Client: A binder has to bury greasy side chains without stranding the charged ones around them. That is the problem on this type II toxin-antitoxin system RelE family toxin from Methanothrix sp., whose surface mixes both kinds. I have a 79-residue minibinder.

The target is: MSRRVVIDRKALKYLSDLPEKSQRIIRELCHALAEDPFPGQGSDKELLHLEFRLYRLHVGRSFTVFYQIREEEGQIRILDIVTIEKAHKLYKHFEG

The starting design is: MKRRESKEEKKEKLRELEKEYPKLKKKLEKLVEELEKRGDSESKELKEKIAEVALLLENMKREIEELRNGEFNSYIELQ

Modelled complex:
């Protein structure tokens, strides 16, 4: 039974505003997580924090997709899609 | 009927998240201080780490709010 891929509504809005080619690549790679979400021999997926079930998926050289594997719910949860520039905006969000 | 995660289990999870949140926030502050010392042009790995920690904080904040308030699910199926 394959896992369902769900995405945060804000992350979906960001994805939908990207160029069409970037959208297609990111959607394709996120859907592949349903079959194989775990890091393997390649370097495109990485476990970042076990207790928070946080993983990252590199998409080319421009995007990082952060996700969780929630086996008890049968889900892969896409938490955010970021570039390096967006990292600074996320920090400012927590300041206020 | 609903899944039977006990109210005690949810309260314990909430306490753990509330305990861990300020620790992780302090880690983010230190990473940002380090980035400011180095400058932006040479710090791709540090910027990625900042993004990781900031995103984890955002997710923890959301989960805390869901546990406290029974929040509306903000996730939808990816097409």
């Amino acid at each position: 039974m394959s896992r369902r891929v769900v995405i945060d509504r804000k992350a979906l809005k960001y994805l939908s505003d990207l160029p069409e080619k970037s959208q297609r690549i990111i959607r394709e790679l996120c859907h592949a997580l349903a079959e194989d979400p775990f890091p393997g021999q390649g370097s495109d997926k990485e476990l970042l924090h076990l207790e928070f079930r946080l993983y990252r998926l590199h998409v080319g050289r421009s995007f990082t997709v952060f996700y969780q594997i929630r086996e008890e719910e049968g889900q892969i949860r896409i938490l955010d899609i970021v570039t390096i520039e967006k990292a600074h905006k996320l920090y400012k969000h927590f300041e206020g | 009927m609903k899944r039977r995660e006990s109210k005690e289990e949810k309260k314990e999870k909430l306490r753990e998240l509330e305990k861990e949140y300020p620790k992780l926030k302090k880690k983010l502050e230190k990473l940002v201080e380090e980035l400011e010392k180095r400058g932006d042009s040479e710090s791709k790995e540090l910027k990625e780490k900042i993004a990781e920690v900031a995103l984890l904080l955002e997710n923890m904040k959301r989960e805390i709010e869901e546990l406290r308030n029974g929040e509306f699910n903000s996730y939808i199926e990816l097409q």

Consultant: Every structure and outcome here comes from computation, not from an assay. The starting design has no reliable predicted placement on the target. It is our first baseline, meaning the best design so far, on which each candidate is built and against which it is judged.

Client: What does K25H+I76Y do, in the binder's first helix and its strand?

Consultant: The prediction is essentially unchanged, so the baseline stays. The binder still finds no definite position, which leaves no contacts to interpret.

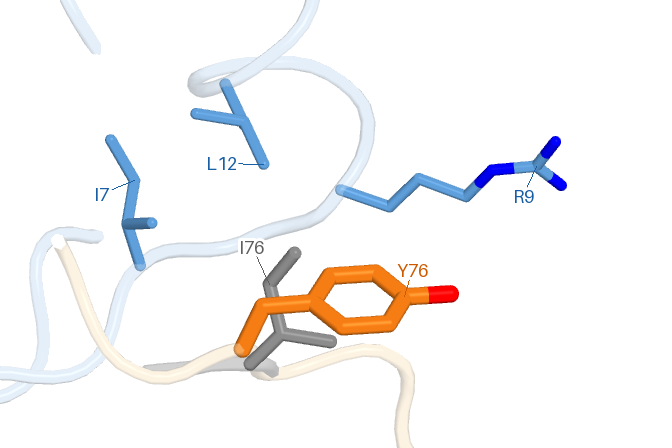
Binder edit I76Y near target I7, R9 and L12, with the old side chain gray, the new one orange and target residues blue. These views use one predicted model apiece and draw its polar contacts as dashes; the description keeps to bonds found in a majority of the models.

Client: And V32I+N59F, one in each helix?

Consultant: That is a large predicted gain, and it becomes the baseline. The binder now settles into a defined position. Its I32 rests on target Y91, while its F59 sits among target F52, L54, F66, L79 and D80. That patch is mostly hydrophobic and plausibly suits an aromatic ring better than a small polar amide, though this candidate cannot separate the two edits.

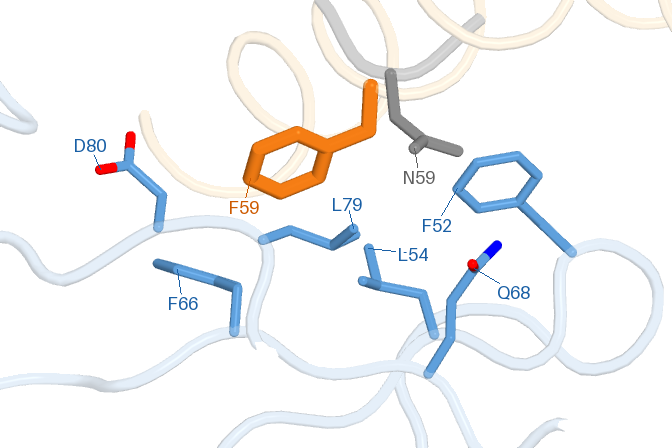
Binder edit N59F with target F52, L54, F66, Q68, L79 and D80.

Client: How about R3E+Y75L, in an early loop and the strand?

Consultant: The pair gives a predicted loss. Binder R3 only grazes target E72, and E3 has no lasting partner. Binder Y75 lies across target V6, I7, D8, R77 and L79, whereas leucine no longer reaches L79. Binder E20 also leaves target H49. Reduced coverage may matter, but so may the charge reversal.

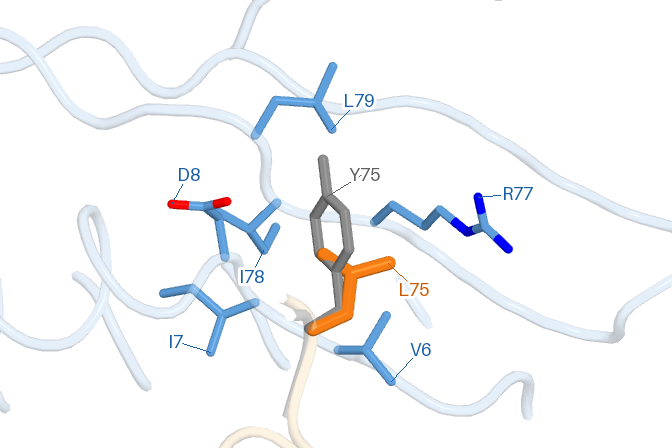
Binder edit Y75L with target V6, I7, D8, R77, I78 and L79.

Client: What about E63Q alone, in the second helix?

Consultant: It comes out as a predicted loss. Binder E63 leans on target F52, hydrogen-bonds to Q68 and forms a salt bridge with R70; glutamine holds none of these. Binder L56 and F59 lose target F52 too, and F59 loses F66, although binder E52 gains a hydrogen bond to target H58. Since glutamine is similar in size but neutral, I infer that the charge helps seat this helix.

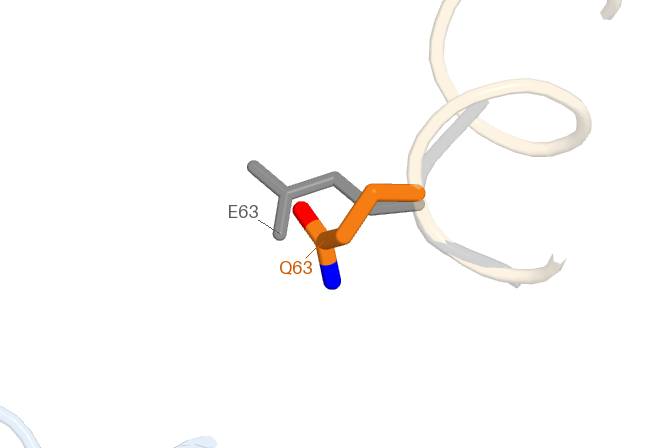
Binder edit E63Q, with the old binder overlaid on the new pose and no target residue near enough to draw.

Client: How does Y75F+I76V fare, with both edits in the strand?

Consultant: A predicted loss is the result. Binder F75 touches the same target residues as tyrosine. Binder V76 keeps the backbone hydrogen bond to target I7 and the contact with R9, but falls short of L12, and binder E20 slips off target H49. The missing hydroxyl or the shorter side chain could be responsible; the contacts don't settle it.

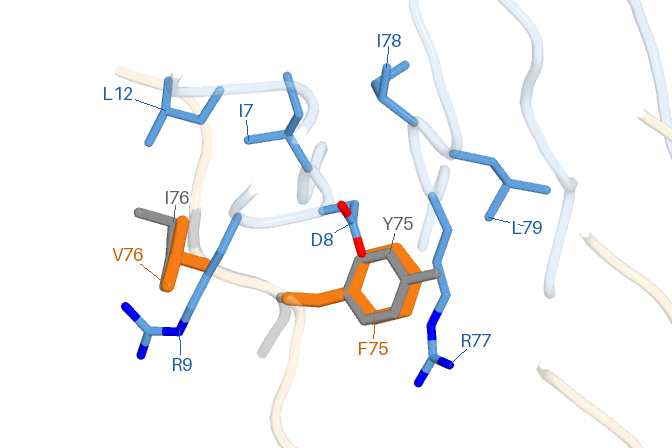
Binder edits Y75F+I76V with target I7, D8, R9, L12, R77, I78 and L79.

Client: What happens with R3F+S74T, both in loops?

Consultant: They bring a predicted loss. Binder F3 picks up target R4. Binder T74 retains serine's backbone hydrogen bond to target R9 but not its packing there. Farther off, binder L56 and F59 lose target F52, binder M60 loses target H49, and binder E16 approaches the like-charged target E51. The cost may lie in that disturbed helix packing, though neither edit can be singled out.

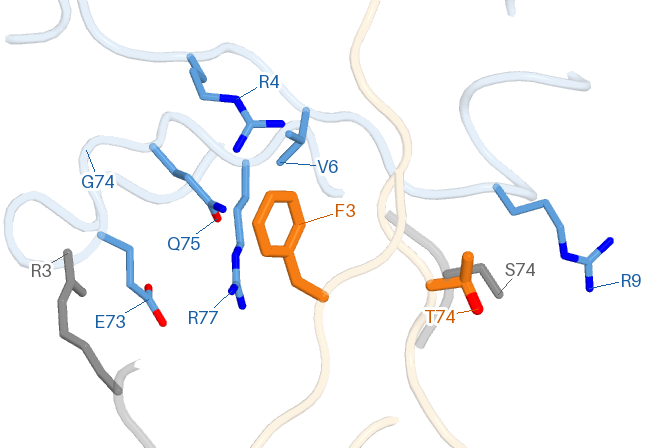
Binder edits R3F+S74T with target R4, V6, R9, E73, G74, Q75 and R77.

Client: Suppose the second helix takes F59Q.

Consultant: The predicted loss is large. The binder's ring gives up its pocket of target F52, L54, F66, L79 and D80, and the design no longer has a dependable placement. This isolates position 59: with asparagine and glutamine both appearing in unplaced designs, the pocket seems to need hydrophobic bulk.

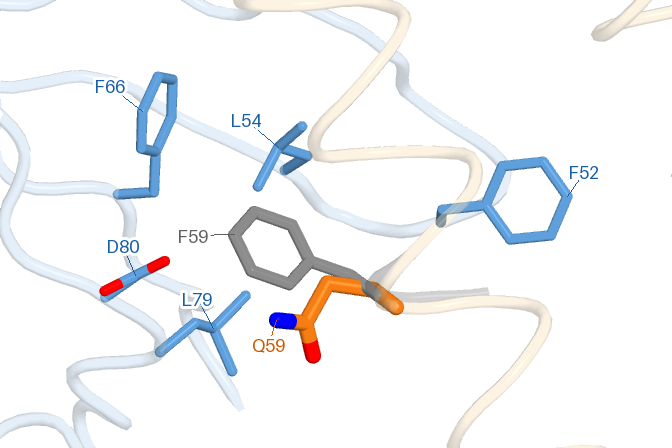
Binder edit F59Q with target F52, L54, F66, L79 and D80.

Client: And L35F+L78N, in the first helix and the tail?

Consultant: Together they make a predicted loss. Binder F35 meets target Y91 more fully than leucine does, and binder E52 reaches target F66. But binder L78 nestles against target V5, I7 and H31, while asparagine keeps only the backbone hydrogen bond to V5. Binder Q79 also loses its backbone bond to target H31. A loosened tail probably outweighs the added contacts.

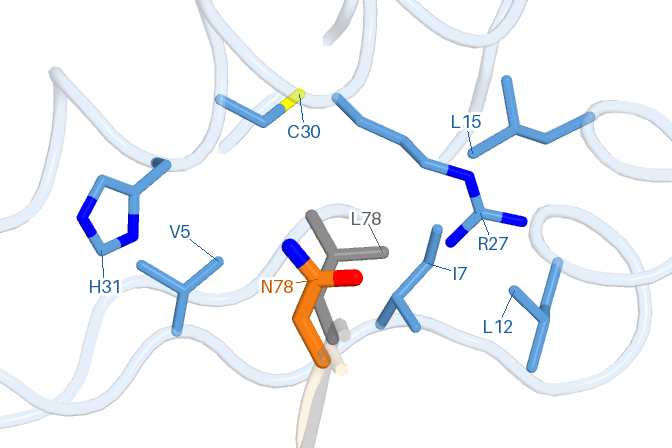
Binder edit L78N with target V5, I7, L12, L15, R27, C30 and H31.

Client: What comes of E36K+L56T, one in each helix?

Consultant: This is a predicted gain, and both edits enter the baseline. Binder E36 sits close to target E95, acid against acid. Lysine removes that pairing without finding a steady partner itself, and binder K47 now forms a salt bridge with E95. Binder T56 keeps leucine's contacts with target H49 and L54 but drops F52. Relief of repulsion is a reasonable explanation, although the edits are not tried separately.

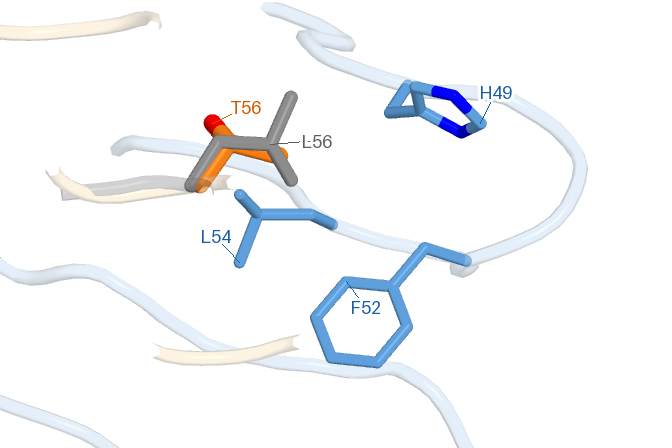
Binder edit L56T with target H49, F52 and L54.

Client: How about E66S+I76V, in the second helix and the strand?

Consultant: The prediction stays about level, and we keep the baseline. Binder position 66 has no stable target contact either way. Valine again loses target L12 while keeping R9 and the backbone bond to I7. Binder I50 gains target Y91, but binder K47, R62 and E63 lose polar links to target E95, D8 and Q68, respectively. The contacts don't explain why that costs so little.

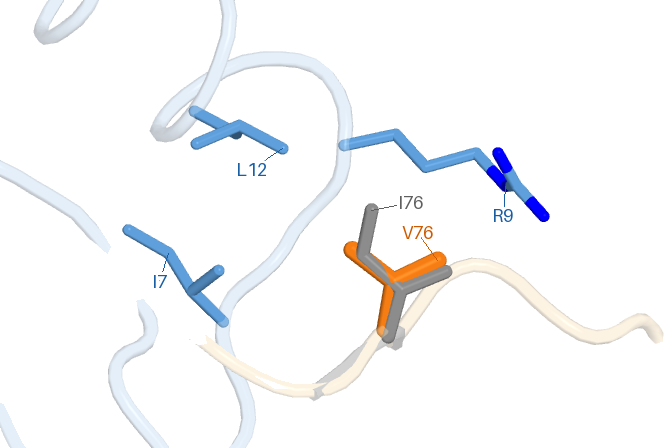
Binder edit I76V with target I7, R9 and L12.

Client: What does M60L+L78S do, in the second helix and the tail?

Consultant: It yields a predicted loss. Binder M60 spans target H49 and F52, but leucine reaches only F52. Binder S78 holds target V5, backbone bond included, yet lets go of I7 and H31. Binder I50 gains target Y91, while the bridge from binder K47 to target E95 disappears. Both polar replacements at 78 shed packing, which suggests it needs a hydrophobic side chain, though each comes with another edit.

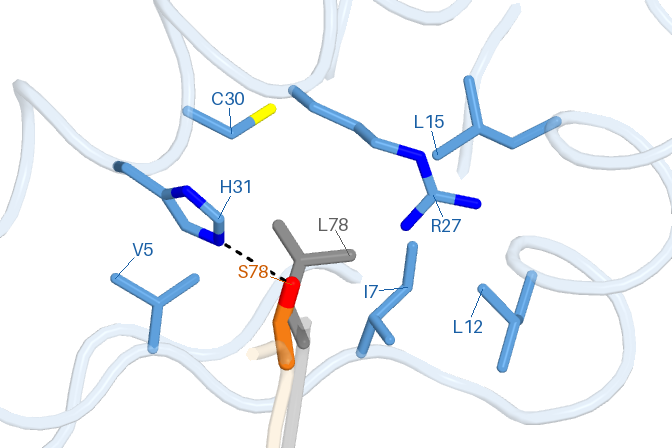
Binder edit L78S with target V5, I7, L12, L15, R27, C30 and H31.

Client: And E20A+E63Q, across the two helices?

Consultant: Here the prediction shows a large loss. Binder E20 lies against target H49 and E51, despite sharing E51's charge; alanine merely brushes H49. Binder Q63 again abandons target F52, Q68 and R70. Charge pairings shift elsewhere, with binder R3 bridging to target E73 and binder K47 parting from target E95. E63Q is already costly alone, so the share due to E20A is unclear.

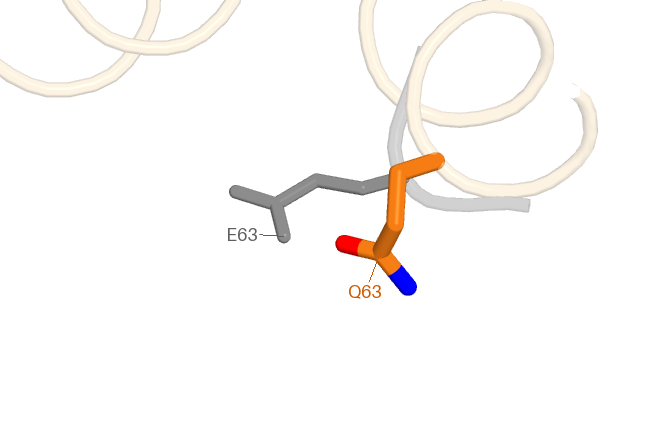
Binder edit E63Q, shown with the old binder superimposed on the new pose and no target residue within drawing range.

Client: What about E16V, in the first helix?

Consultant: We get a predicted gain, and the edit is carried into the baseline. Binder E16 has no persistent target contact, whereas valine rests against target E51. Binder L55 also reaches target V82. A small neutral side chain can presumably lie along a glutamate's carbon stem without the repulsion another acid would meet.

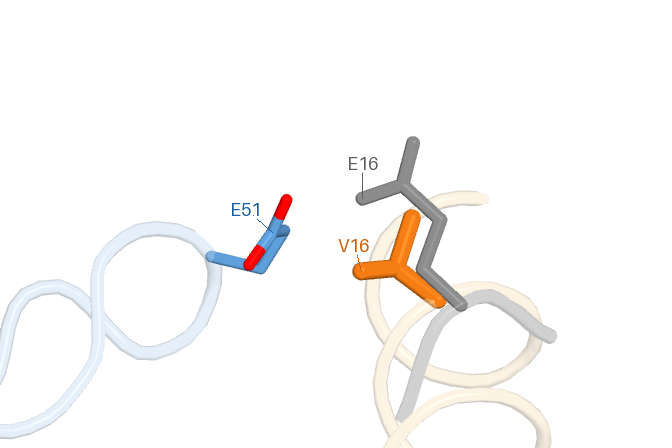
Binder edit E16V with target E51.

Client: How does S74N+I76V fare, in the strand and the loop before it?

Consultant: There is no clear predicted change, so neither edit is kept. Binder N74 loses serine's hydrogen bond to target D8 but preserves the backbone bond to R9. Binder V76 matches isoleucine's contacts in this baseline, touching target R9 and bonding to the backbone of I7. Backbone pairing may matter more here than these side-chain details.

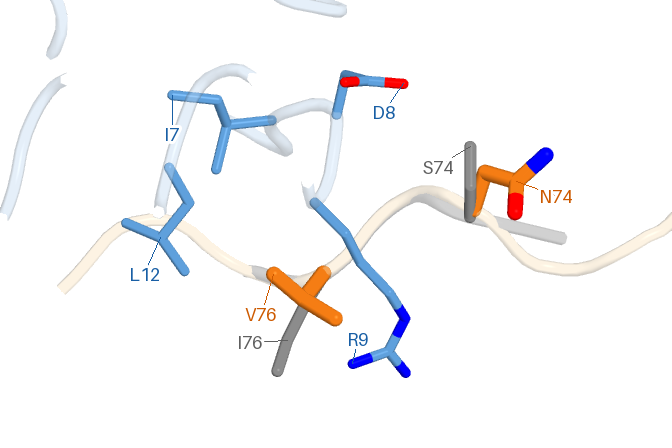
Binder edits S74N+I76V with target I7, D8, R9 and L12.

Client: What does E63Q alone do on this baseline?

Consultant: It causes a large predicted loss. The binder's contacts from position 63 to target F52, Q68 and R70 all vanish. Binder K13 shifts onto target F52, leaving its salt bridge with E72 as well as its like-charged neighbors R53 and R70. Binder E20 gains a hydrogen bond to target H49, evidently without compensating. The acid at 63 appears to position more than its own side chain.

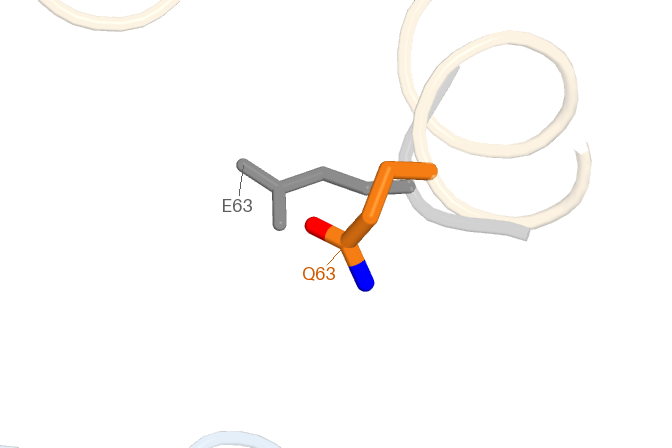
Binder edit E63Q, with the old binder laid over the new pose and no target residue close enough to show.

Client: And L24Q+L28V, both in the first helix?

Consultant: The predicted result hardly moves, and the baseline stands. Binder Q24 only skims target H49, where leucine sits snugly, and binder V28 still meets target F94. These positions seem to tolerate some change.

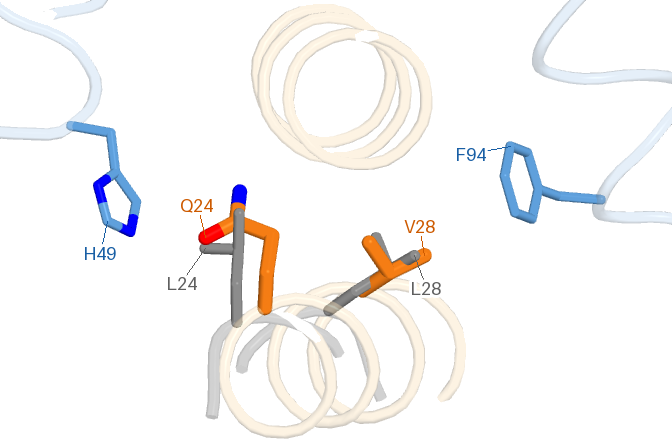
Binder edits L24Q+L28V with target H49 and F94.

Client: Which design comes out best overall?

Consultant: The one carrying E16V+V32I+E36K+L56T+N59F, a large predicted gain over the start, with a confidently modelled interface. Whether it really binds is unknown.

Its sequence is: MKRRESKEEKKEKLRVLEKEYPKLKKKLEKLIEELKKRGDSESKELKEKIAEVALTLEFMKREIEELRNGEFNSYIELQ

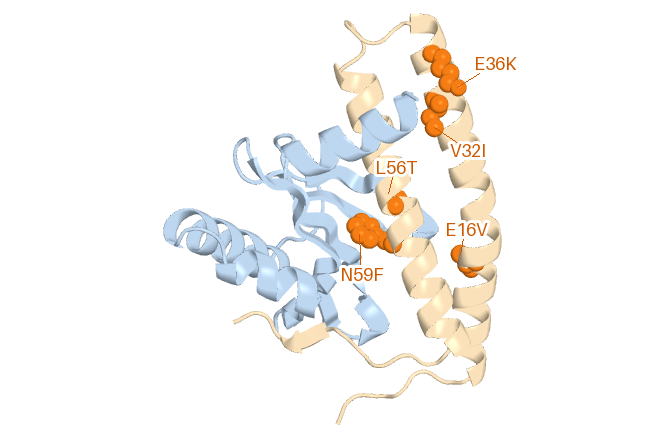
The whole final complex, with the target pale blue, the binder pale orange and side chains that differ from the start as orange spheres.

Client: So what does this target want from a binder?

Consultant: Above all, the predictions favor an aromatic ring at binder position 59, in the hydrophobic pocket around target F52, L54, F66 and L79, and an acid at binder 63, facing target Q68 and R70. Polar amides fare poorly at both.

They also favor backbone pairing from binder 74, 76 and 78 to target R9, I7 and V5. Tyrosine at binder 75 and leucine at 78 look worth keeping, though that evidence comes from paired edits. In the final model, binder L28 and I32 cover target F94, and binder M60 spans target H49 and F52.

At the edges, the predictions favor a small hydrophobic residue at binder 16, beside target E51, and probably no acid at binder 36, near target E95. Avoid polar replacements in the hydrophobic patches, and be wary of new contacts that arrive while the packing around target F52 comes apart.